The chemical problem at this site is how to cover a hydrophobic patch that has charges of both signs around it. The target, an SDR family oxidoreductase from Streptomyces, presents aliphatic side chains on neighboring helices, bordered by arginines, glutamates and a glycine-rich loop.

Target sequence: MGILDGKVVLITGTGGGMGRVAALIFAREGAKIVGVDIHADENTETAELVHEAGGEMTSIAPVDLTDADQVHQMADKAAAAYGGLDAVYNNAAMMRFGAMPDFSIEDWRATEAGELDIPFFVSKYTWPHLVQRGGGVIINVASEAGLIAGSTPPMIAHTAANAGVIGMTRQLALEGAPHKIRAVAISPGPVLTPASDRDLGNNQAMRDAVTSKVLLKRFAQPEEIVELAAFLASDRASFITGANYPVDGGASAW

Starting minibinder, 66 residues: HKIYTDKEVKKEVKKESKKNGIKKKFDSVADFIIFLYNDGYALDEDGDPDVKLTKKYIKKYKKYIK

This is the structural model for those sequences.
Amino acid sequence: MGILDGKVVLITGTGGGMGRVAALIFAREGAKIVGVDIHADENTETAELVHEAGGEMTSIAPVDLTDADQVHQMADKAAAAYGGLDAVYNNAAMMRFGAMPDFSIEDWRATEAGELDIPFFVSKYTWPHLVQRGGGVIINVASEAGLIAGSTPPMIAHTAANAGVIGMTRQLALEGAPHKIRAVAISPGPVLTPASDRDLGNNQAMRDAVTSKVLLKRFAQPEEIVELAAFLASDRASFITGANYPVDGGASAW
Amino acid sequence: HKIYTDKEVKKEVKKESKKNGIKKKFDSVADFIIFLYNDGYALDEDGDPDVKLTKKYIKKYKKYIK
Repeated sequence: MGILDGKVVLITGTGGGMGRVAALIFAREGAKIVGVDIHADENTETAELVHEAGGEMTSIAPVDLTDADQVHQMADKAAAAYGGLDAVYNNAAMMRFGAMPDFSIEDWRATEAGELDIPFFVSKYTWPHLVQRGGGVIINVASEAGLIAGSTPPMIAHTAANAGVIGMTRQLALEGAPHKIRAVAISPGPVLTPASDRDLGNNQAMRDAVTSKVLLKRFAQPEEIVELAAFLASDRASFITGANYPVDGGASAW
Repeated sequence: HKIYTDKEVKKEVKKESKKNGIKKKFDSVADFIIFLYNDGYALDEDGDPDVKLTKKYIKKYKKYIK
């Protein structure tokens, strides 16, 4: 029996990257997964992989998580899929990078929507379902960028939004405590996904620059983030709330 | 990215299933899937996960999985 046996977990961004790994690992631990993504075919592929691994997943896609009405309808469907929600893993994000002189207002708004609004909307509309369940946990994926500045590339909106996610997590924990809702943030460093690997290509200088602050001198694999998230979603983390956990290979420690 | 042949994948699965001369099974099908994707053994030509190939390899290497 896994550490999430019998729990219903909503995971955003399950169409690829860390979200796909999260669906696999949470289901490995015994959770029933409700996975949400804007890309329907890719989300169905994740559900197929979870089923091949002997787990359970329901796909809700396409959903544009920057649209509050779509999030509301999604949250109600998610709660109905397996008769309630025990945990919400706010993993989906979309962001823009750029140097201050060239960073547009449009890209600022897109990053605010894609990184700050999404966890707020999802938390807002899943909140009644967590209360009705008698408690639960919200886990927000922030970033090391919420703790330290970054120059490779410059990331003003990403940094601001993820500092905001860390602050939002503290407030969710405060307001959740009377309802037995925990809220925790994870702040990853650089993670190697198919998308990031593709974006970096053969550019060794860029790979070195991105990991230059990482004491462990490498990218994290997705499961190195997700294994902590699975623990935080479990009852073994019952005294953990309001905290932010850097998983950045030491990048923010110095 | 590299597209791996079935023979290359077989070699890497066997290599991963041994540690210090001791046979070691993958802990779960999920861990096997993650292994395939982390090292690129089941990616399509765009570098995205190839689900059909993944299912093929799950069946093929079932004895290496707990």

All structures and outcomes here were computed, and none was confirmed by experiment.

In the starting model, binder helix 2 laid V29, A30, I33, I34 and Y37 across the target's V21, L24, I25, L49 and A53, while helix 3 ran along the target from E45 to E52. Binder D31 and D48 formed salt bridges with target R28 and R198, respectively. Each variant was made from the best design so far, the reference, and compared with it. Mutations always refer to the binder.

Variant 1 was A30S+D46N. Binder A30 had rested against target L24 and R28, and loop residue D46 had a backbone hydrogen bond with target R198. The pair ranked about level with the start, which remained the reference. Serine kept the packing and added a hydrogen bond to the backbone of target L24, asparagine kept the loop's bond, and binder I33 reached target L49. Both changes were probably conservative enough to be tolerated.

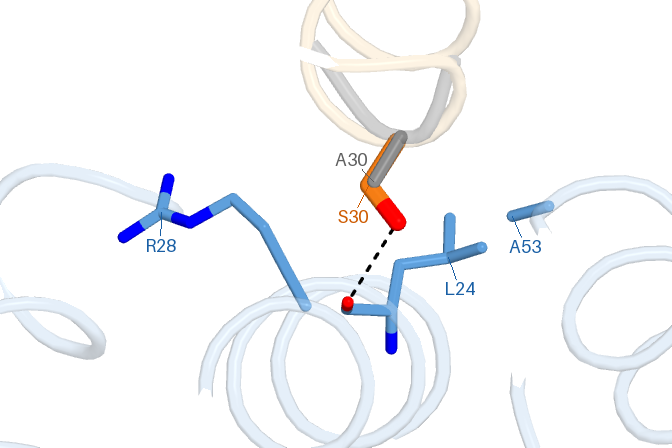
A30S is shown beside target L24, R28 and A53, with the old side chain gray, the new one orange and target residues blue. Here and below, any dashes link polar atoms that lie close in one sampled model; the description keeps to bonds found in a majority of the models.

Variant 2 combined I22G+Y37E+V51Y. Loop residue I22 had no lasting target contact, Y37 lay on target L49, and V51 in helix 3 touched target E45 and L49. This variant was predicted to bind more tightly and became the reference.

E37 formed a salt bridge with target R20, while Y51 spread over target E45, E48 and L49 and hydrogen bonded to E48. G22 stayed out of the interface. Binder I33 and P49 picked up target L49 and P194, respectively, and binder K55 lost its salt bridge with target E48. The new charge pair and broader aromatic surface are plausible causes, though their shares cannot be separated.

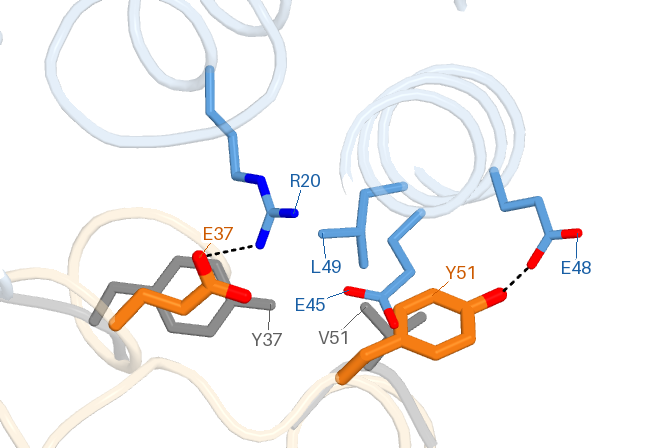
V51Y and Y37E are shown with target R20, E45, E48 and L49.

Variant 3, I33L+I34N+Y51R, changed that tyrosine and two helix 2 isoleucines: I33, on target L24 and L49, and I34, now on target L24 and I25. It ranked far worse. The binder could no longer be placed reliably, leaving no new contacts to read. A polar amide on the hydrophobic patch may have been costly, but so may either other mutation.

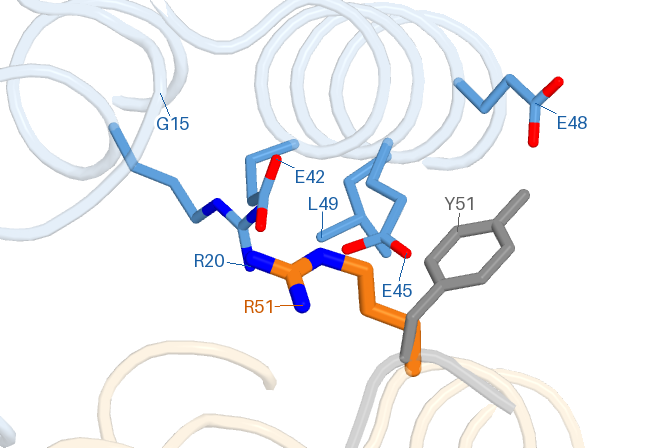
Y51R is overlaid on the reference pose near target R20, E45, E48 and L49.

In variant 4, V13L+D46N, the helix 1 valine had no persistent target contact, and D46 by now only grazed target R198. Predicted binding was essentially unchanged, so the reference stayed. L13 found no partner and N46 remained marginal, consistent with mild changes outside the core of the interface.

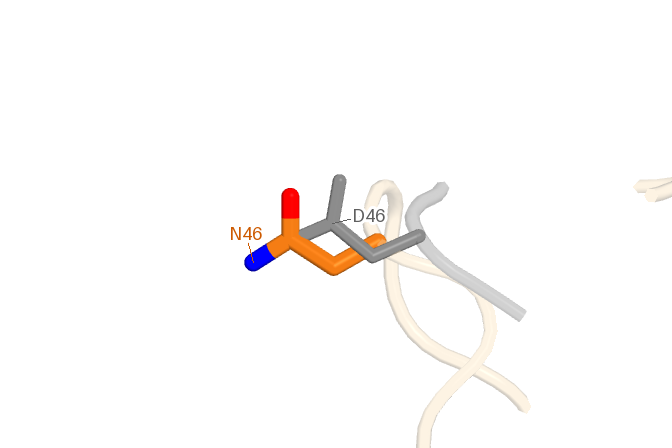
D46N is shown with no target residue near enough to draw.

Variant 5 was I33W+K55Y. I33 sat against target L24 and L49, while K55 in helix 3 just brushed target E52. The combination was predicted to destabilize the complex severely, and no dependable binding mode emerged. An indole may be too large for the space between the leucines, although the tyrosine's effect was not tested separately.

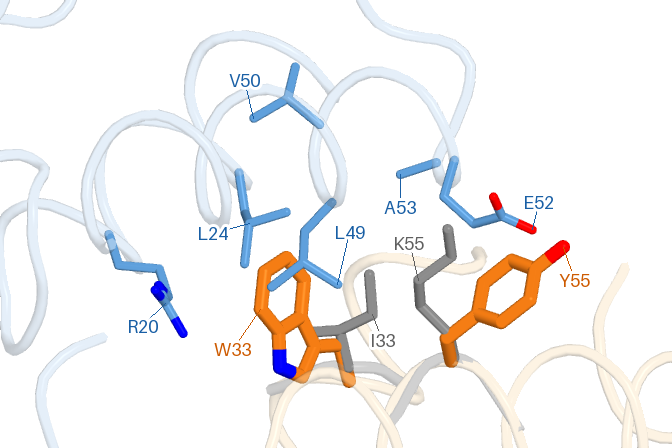
I33W and K55Y are superimposed on the reference pose beside target L24, L49, E52 and A53.

Variant 6, I34M+E37Q+D46E, altered the isoleucine on target L24 and I25, the glutamate paired with target R20, and the aspartate skimming target R198. By the score it was far inferior. M34 touched target V21 and I25 but left L24, Q37 had only glancing contacts, and E46 made a backbone hydrogen bond with target R198. Losing the salt bridge and shifting the hydrophobic packing could both have contributed.

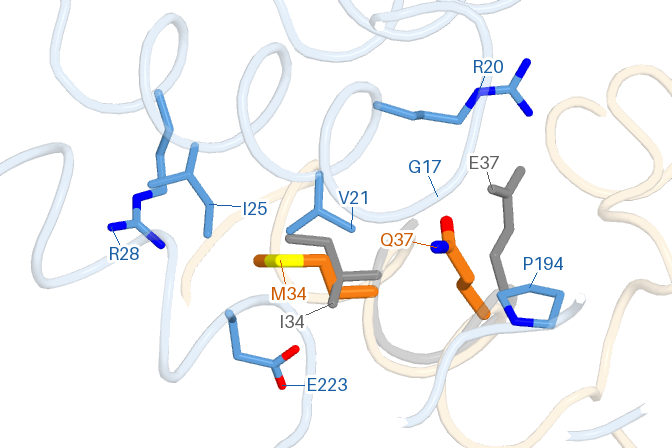
I34M and E37Q appear among target R20, V21, I25 and P194.

Variant 7 put K55I+I58V into helix 3, where K55 had faint contact with target E52, and I58 with target L49 and E52. These mutations were predicted to boost binding and were carried forward. I55 settled against target L49 and E52, and V58 against E52. A branched hydrocarbon probably covered the edge of the patch better than a lysine that had lost its partner, though the valine may also have helped. The gain came despite binder D31 lying near the like charge of target E227.

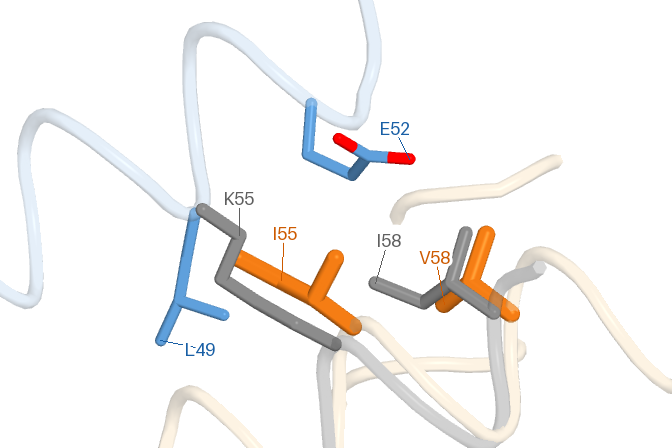
K55I and I58V are drawn with target L49 and E52.

Variant 8 was Y51H+V58Y. Y51 lay across target E45, E48 and L49, and V58 touched target E52. Much weaker binding was predicted, with no trustworthy placement of the binder. Histidine offers less surface than tyrosine, and a large ring at position 58 might have crowded the helices, but neither explanation could be checked.

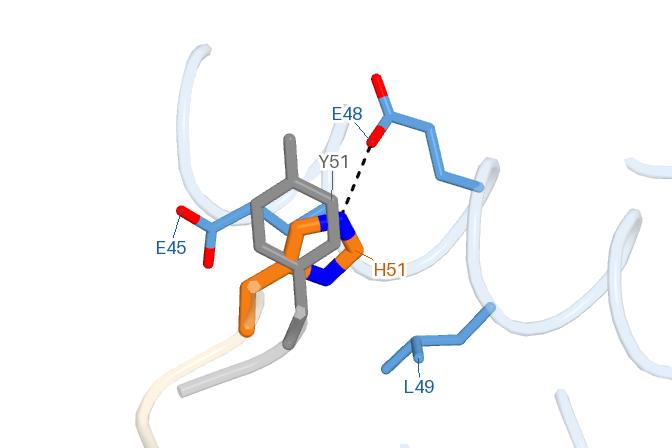
Y51H is shown next to target E45, E48 and L49.

Variant 9 introduced E16Y+N38Y. E16 in helix 1 had no regular target contact, and N38 in helix 2 hydrogen bonded to target E223. The result was superior by the score and became the reference.

Y38 traded the old bond for one to the backbone of target G17, and nestled against target G17, V21, P194 and P222. Glycine leaves backbone accessible and prolines offer nonpolar faces, a setting well suited to a ring tipped with a hydroxyl. Y16 made no lasting contact, so position 38 is the likelier source of the gain, although it was not changed alone.

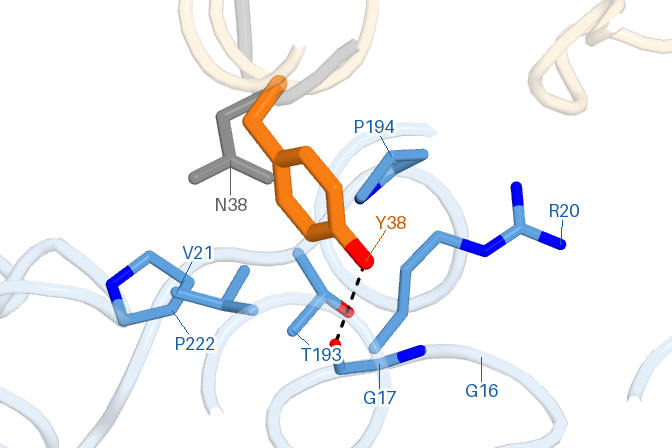
N38Y is shown among target G17, V21, P194 and P222.

Variant 10, I33L+D46N, revisited the isoleucine on target L24 and L49 and the aspartate at the fringe of target R198. It was predicted to diminish binding sharply. L33 touched target R20 and L24 but no longer L49. Binder A30 and D31 both lost target R28, breaking that salt bridge, and D31 now lay near target E223 instead of E227. Since D46N had appeared in two neutral variants, the suspicion falls on leucine, whose different branching may have shifted helix 2.

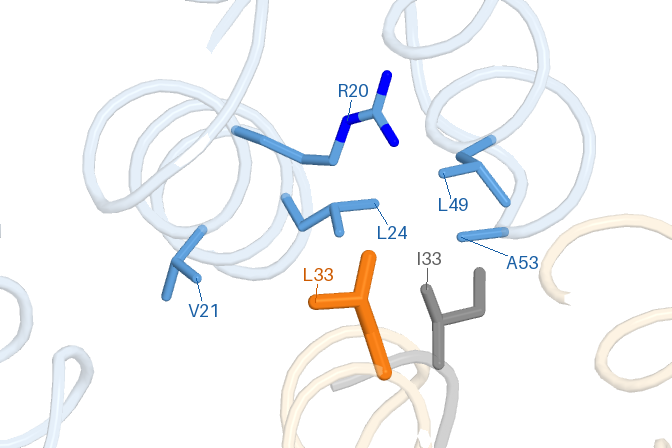
I33L appears with target R20, V21, L24, L49 and A53.

In variant 11, I34R+V58L replaced the isoleucine covering target L24 and I25 and the valine on target E52. This ranked much worse, and the binder's position became uncertain. Burying a charge against aliphatic side chains is usually expensive, which could explain the loss without excluding a role for the leucine.

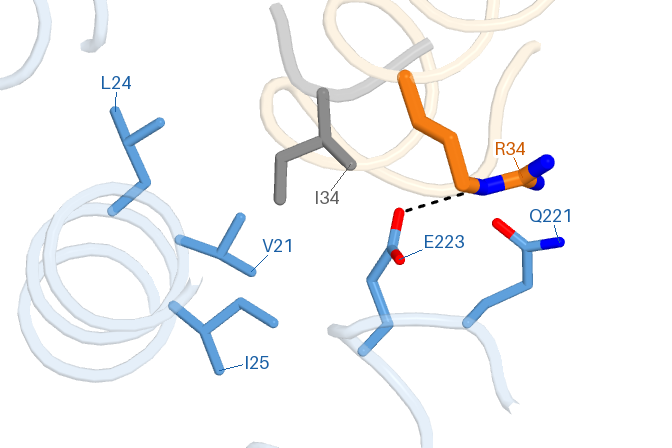
I34R is drawn near target V21, L24, I25 and E223.

Variant 12 was Y38N+D46N+I55R. Y38 occupied the target's glycine and proline niche, D46 hardly reached target R198, and I55 rested on target L49 and E52. The variant was predicted to bind more weakly. N38 regained its hydrogen bond to target E223 and touched P222, R55 formed salt bridges with target E48 and E52, and N46 stayed peripheral. These polar interactions, which compete with water, apparently did not repay the lost packing.

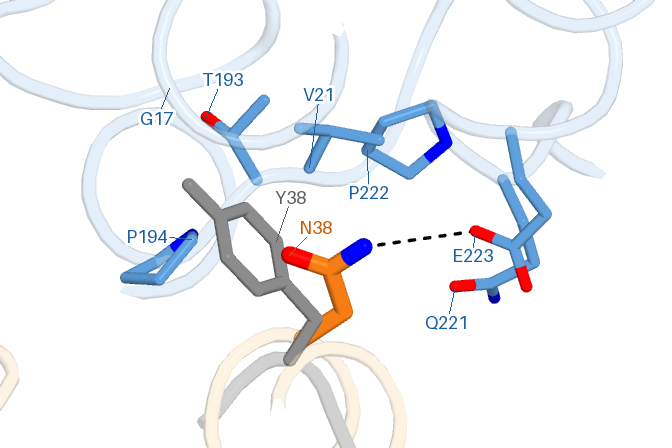
Y38N is shown with target G17, V21, P194, P222 and E223.

With A30L+D48N, variant 13 changed the alanine tucked against target L24 and R28 and the loop aspartate paired with target R198. Strong destabilization of the complex was predicted, and no clear docking arrangement remained. Leucine may not fit where alanine and serine did, and asparagine cannot supply the charge for a salt bridge.

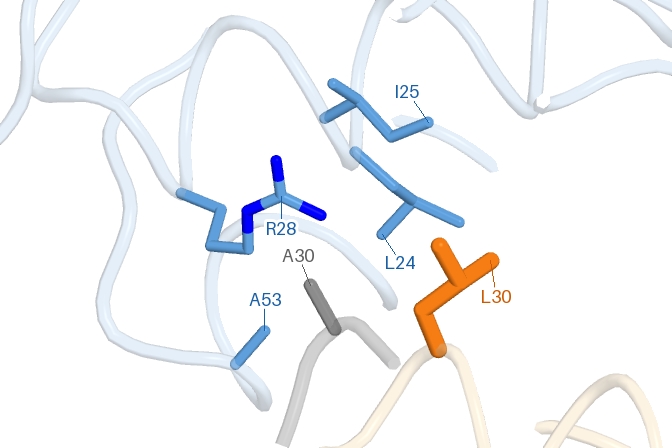
A30L appears beside target L24, I25, R28 and A53.

Variant 14, I34R+Y51V, replaced the side chains lying on target L24 and I25 and on target E45, E48 and L49, respectively. It was far inferior by the score and gave no reliable geometry. Valine at 51 had been compatible with docking in the starting design, so arginine again looks suspect, perhaps compounded by loss of the ring.

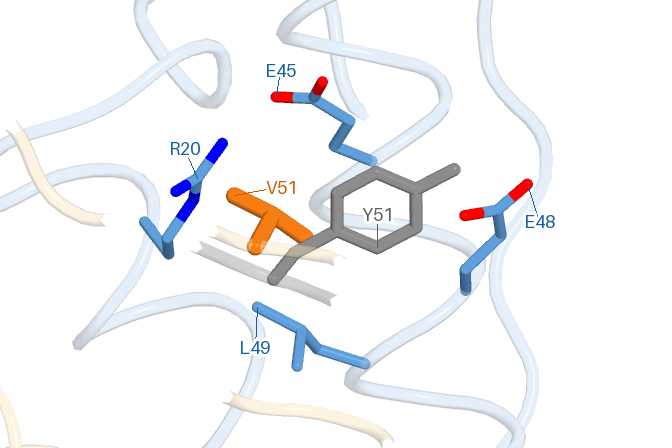
Y51V is drawn with target R20, E45, E48 and L49.

Variant 15 was E37R+I55L. E37 had been paired with target R20, and I55 had covered target L49 and E52. Predicted binding was greatly diminished, and the model settled on no convincing orientation. Charge reversal would set arginine against arginine, a likely penalty, while the effect of reshaping position 55 remained unknown.

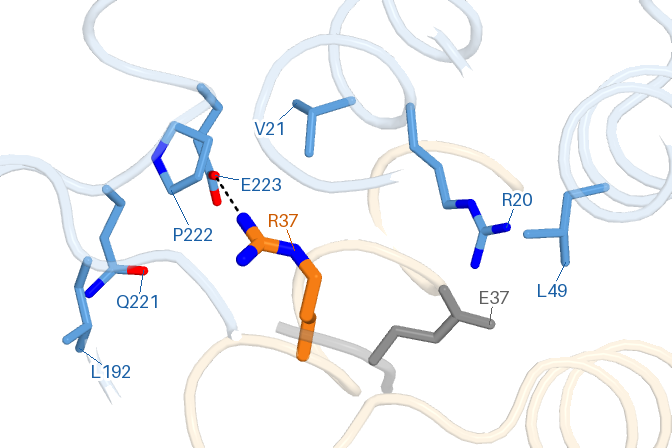
E37R is shown near target R20, V21, L49 and E223.

Variant 16 combined I34V+D48S+V58M. I34 contacted target L24 and I25, D48 bridged to target R198, and V58 met target E52. It ranked far worse than the reference. V34 reached only target V21, S48 scarcely met target R198, and M58 kept the contact with target E52. Binder Y38 also lost target P222, and binder I55 lost target L49. A smaller central side chain and a missing charge pair may together have loosened the wider interface.

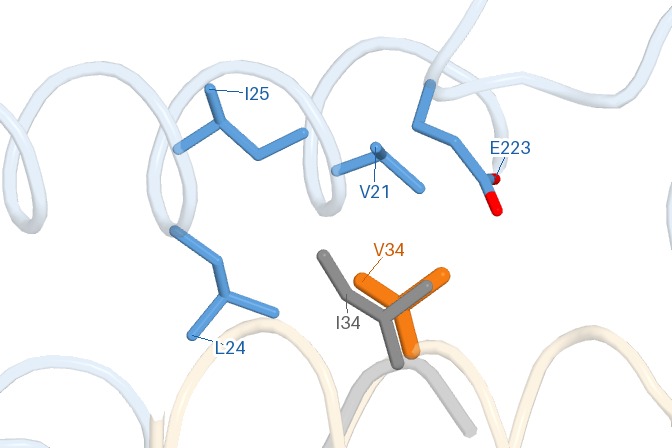
I34V appears with target V21, L24, I25 and E223.

Variant 17, A30K+D39A, changed the alanine against target L24 and R28 and a helix 2 aspartate that only brushed target Q221. It was predicted to bind far more weakly, with no well-defined complex. Lysine would bring both bulk and positive charge beside target R28, a plausible cause, though D39A was not tested alone.

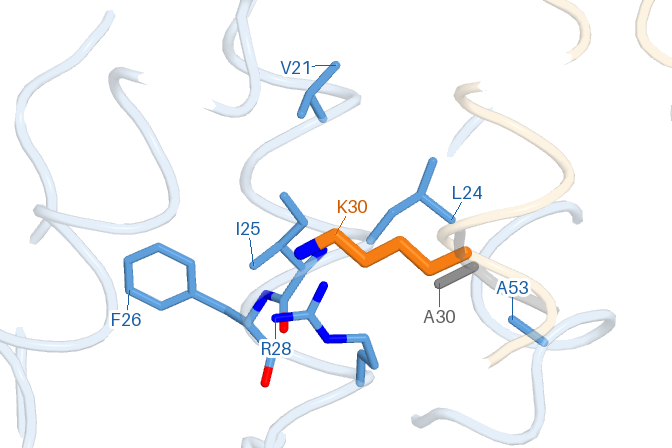
A30K is laid onto the reference pose near target L24, I25, R28 and A53.

The best design overall was variant 9, carrying E16Y+I22G+Y37E+N38Y+V51Y+K55I+I58V. It ranked far better than the start, and its interface was predicted with confidence.

Final sequence: HKIYTDKEVKKEVKKYSKKNGGKKKFDSVADFIIFLEYDGYALDEDGDPDYKLTIKYVKKYKKYIK

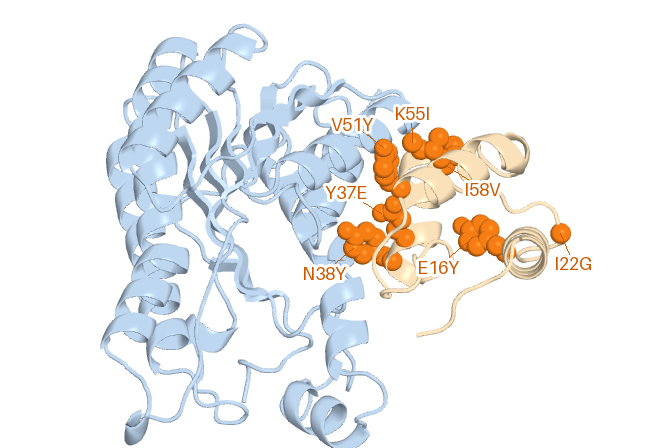
The final complex is shown with the target pale blue, the binder pale orange and the side chains that differ from the start as orange spheres.

For this target, the predictions favored a closely fitted hydrophobic center on binder helix 2: a small residue at 30, alanine or serine, and isoleucines at 33 and 34 over target L24, I25 and L49. Around it they favored acidic residues at 31, 37 and 48, facing target R28, R20 and R198, respectively. Tyrosine suited position 38, beside the target's G17 and prolines, and position 51, across target E45, E48 and L49. Compact branched side chains at 55 and 58 completed the cover near target E52, whereas positions 13, 16, 22 and 46 offered little direct contact.

Because the mutations came in groups, the things to avoid are inferences: bulk at 30, altered shape at 33, polar or reshaped side chains at 34, loss of the acids at 37 and 48, and replacement of either interface tyrosine. Even swaps that look conservative, such as isoleucine to leucine or valine in the center, accompanied large predicted losses.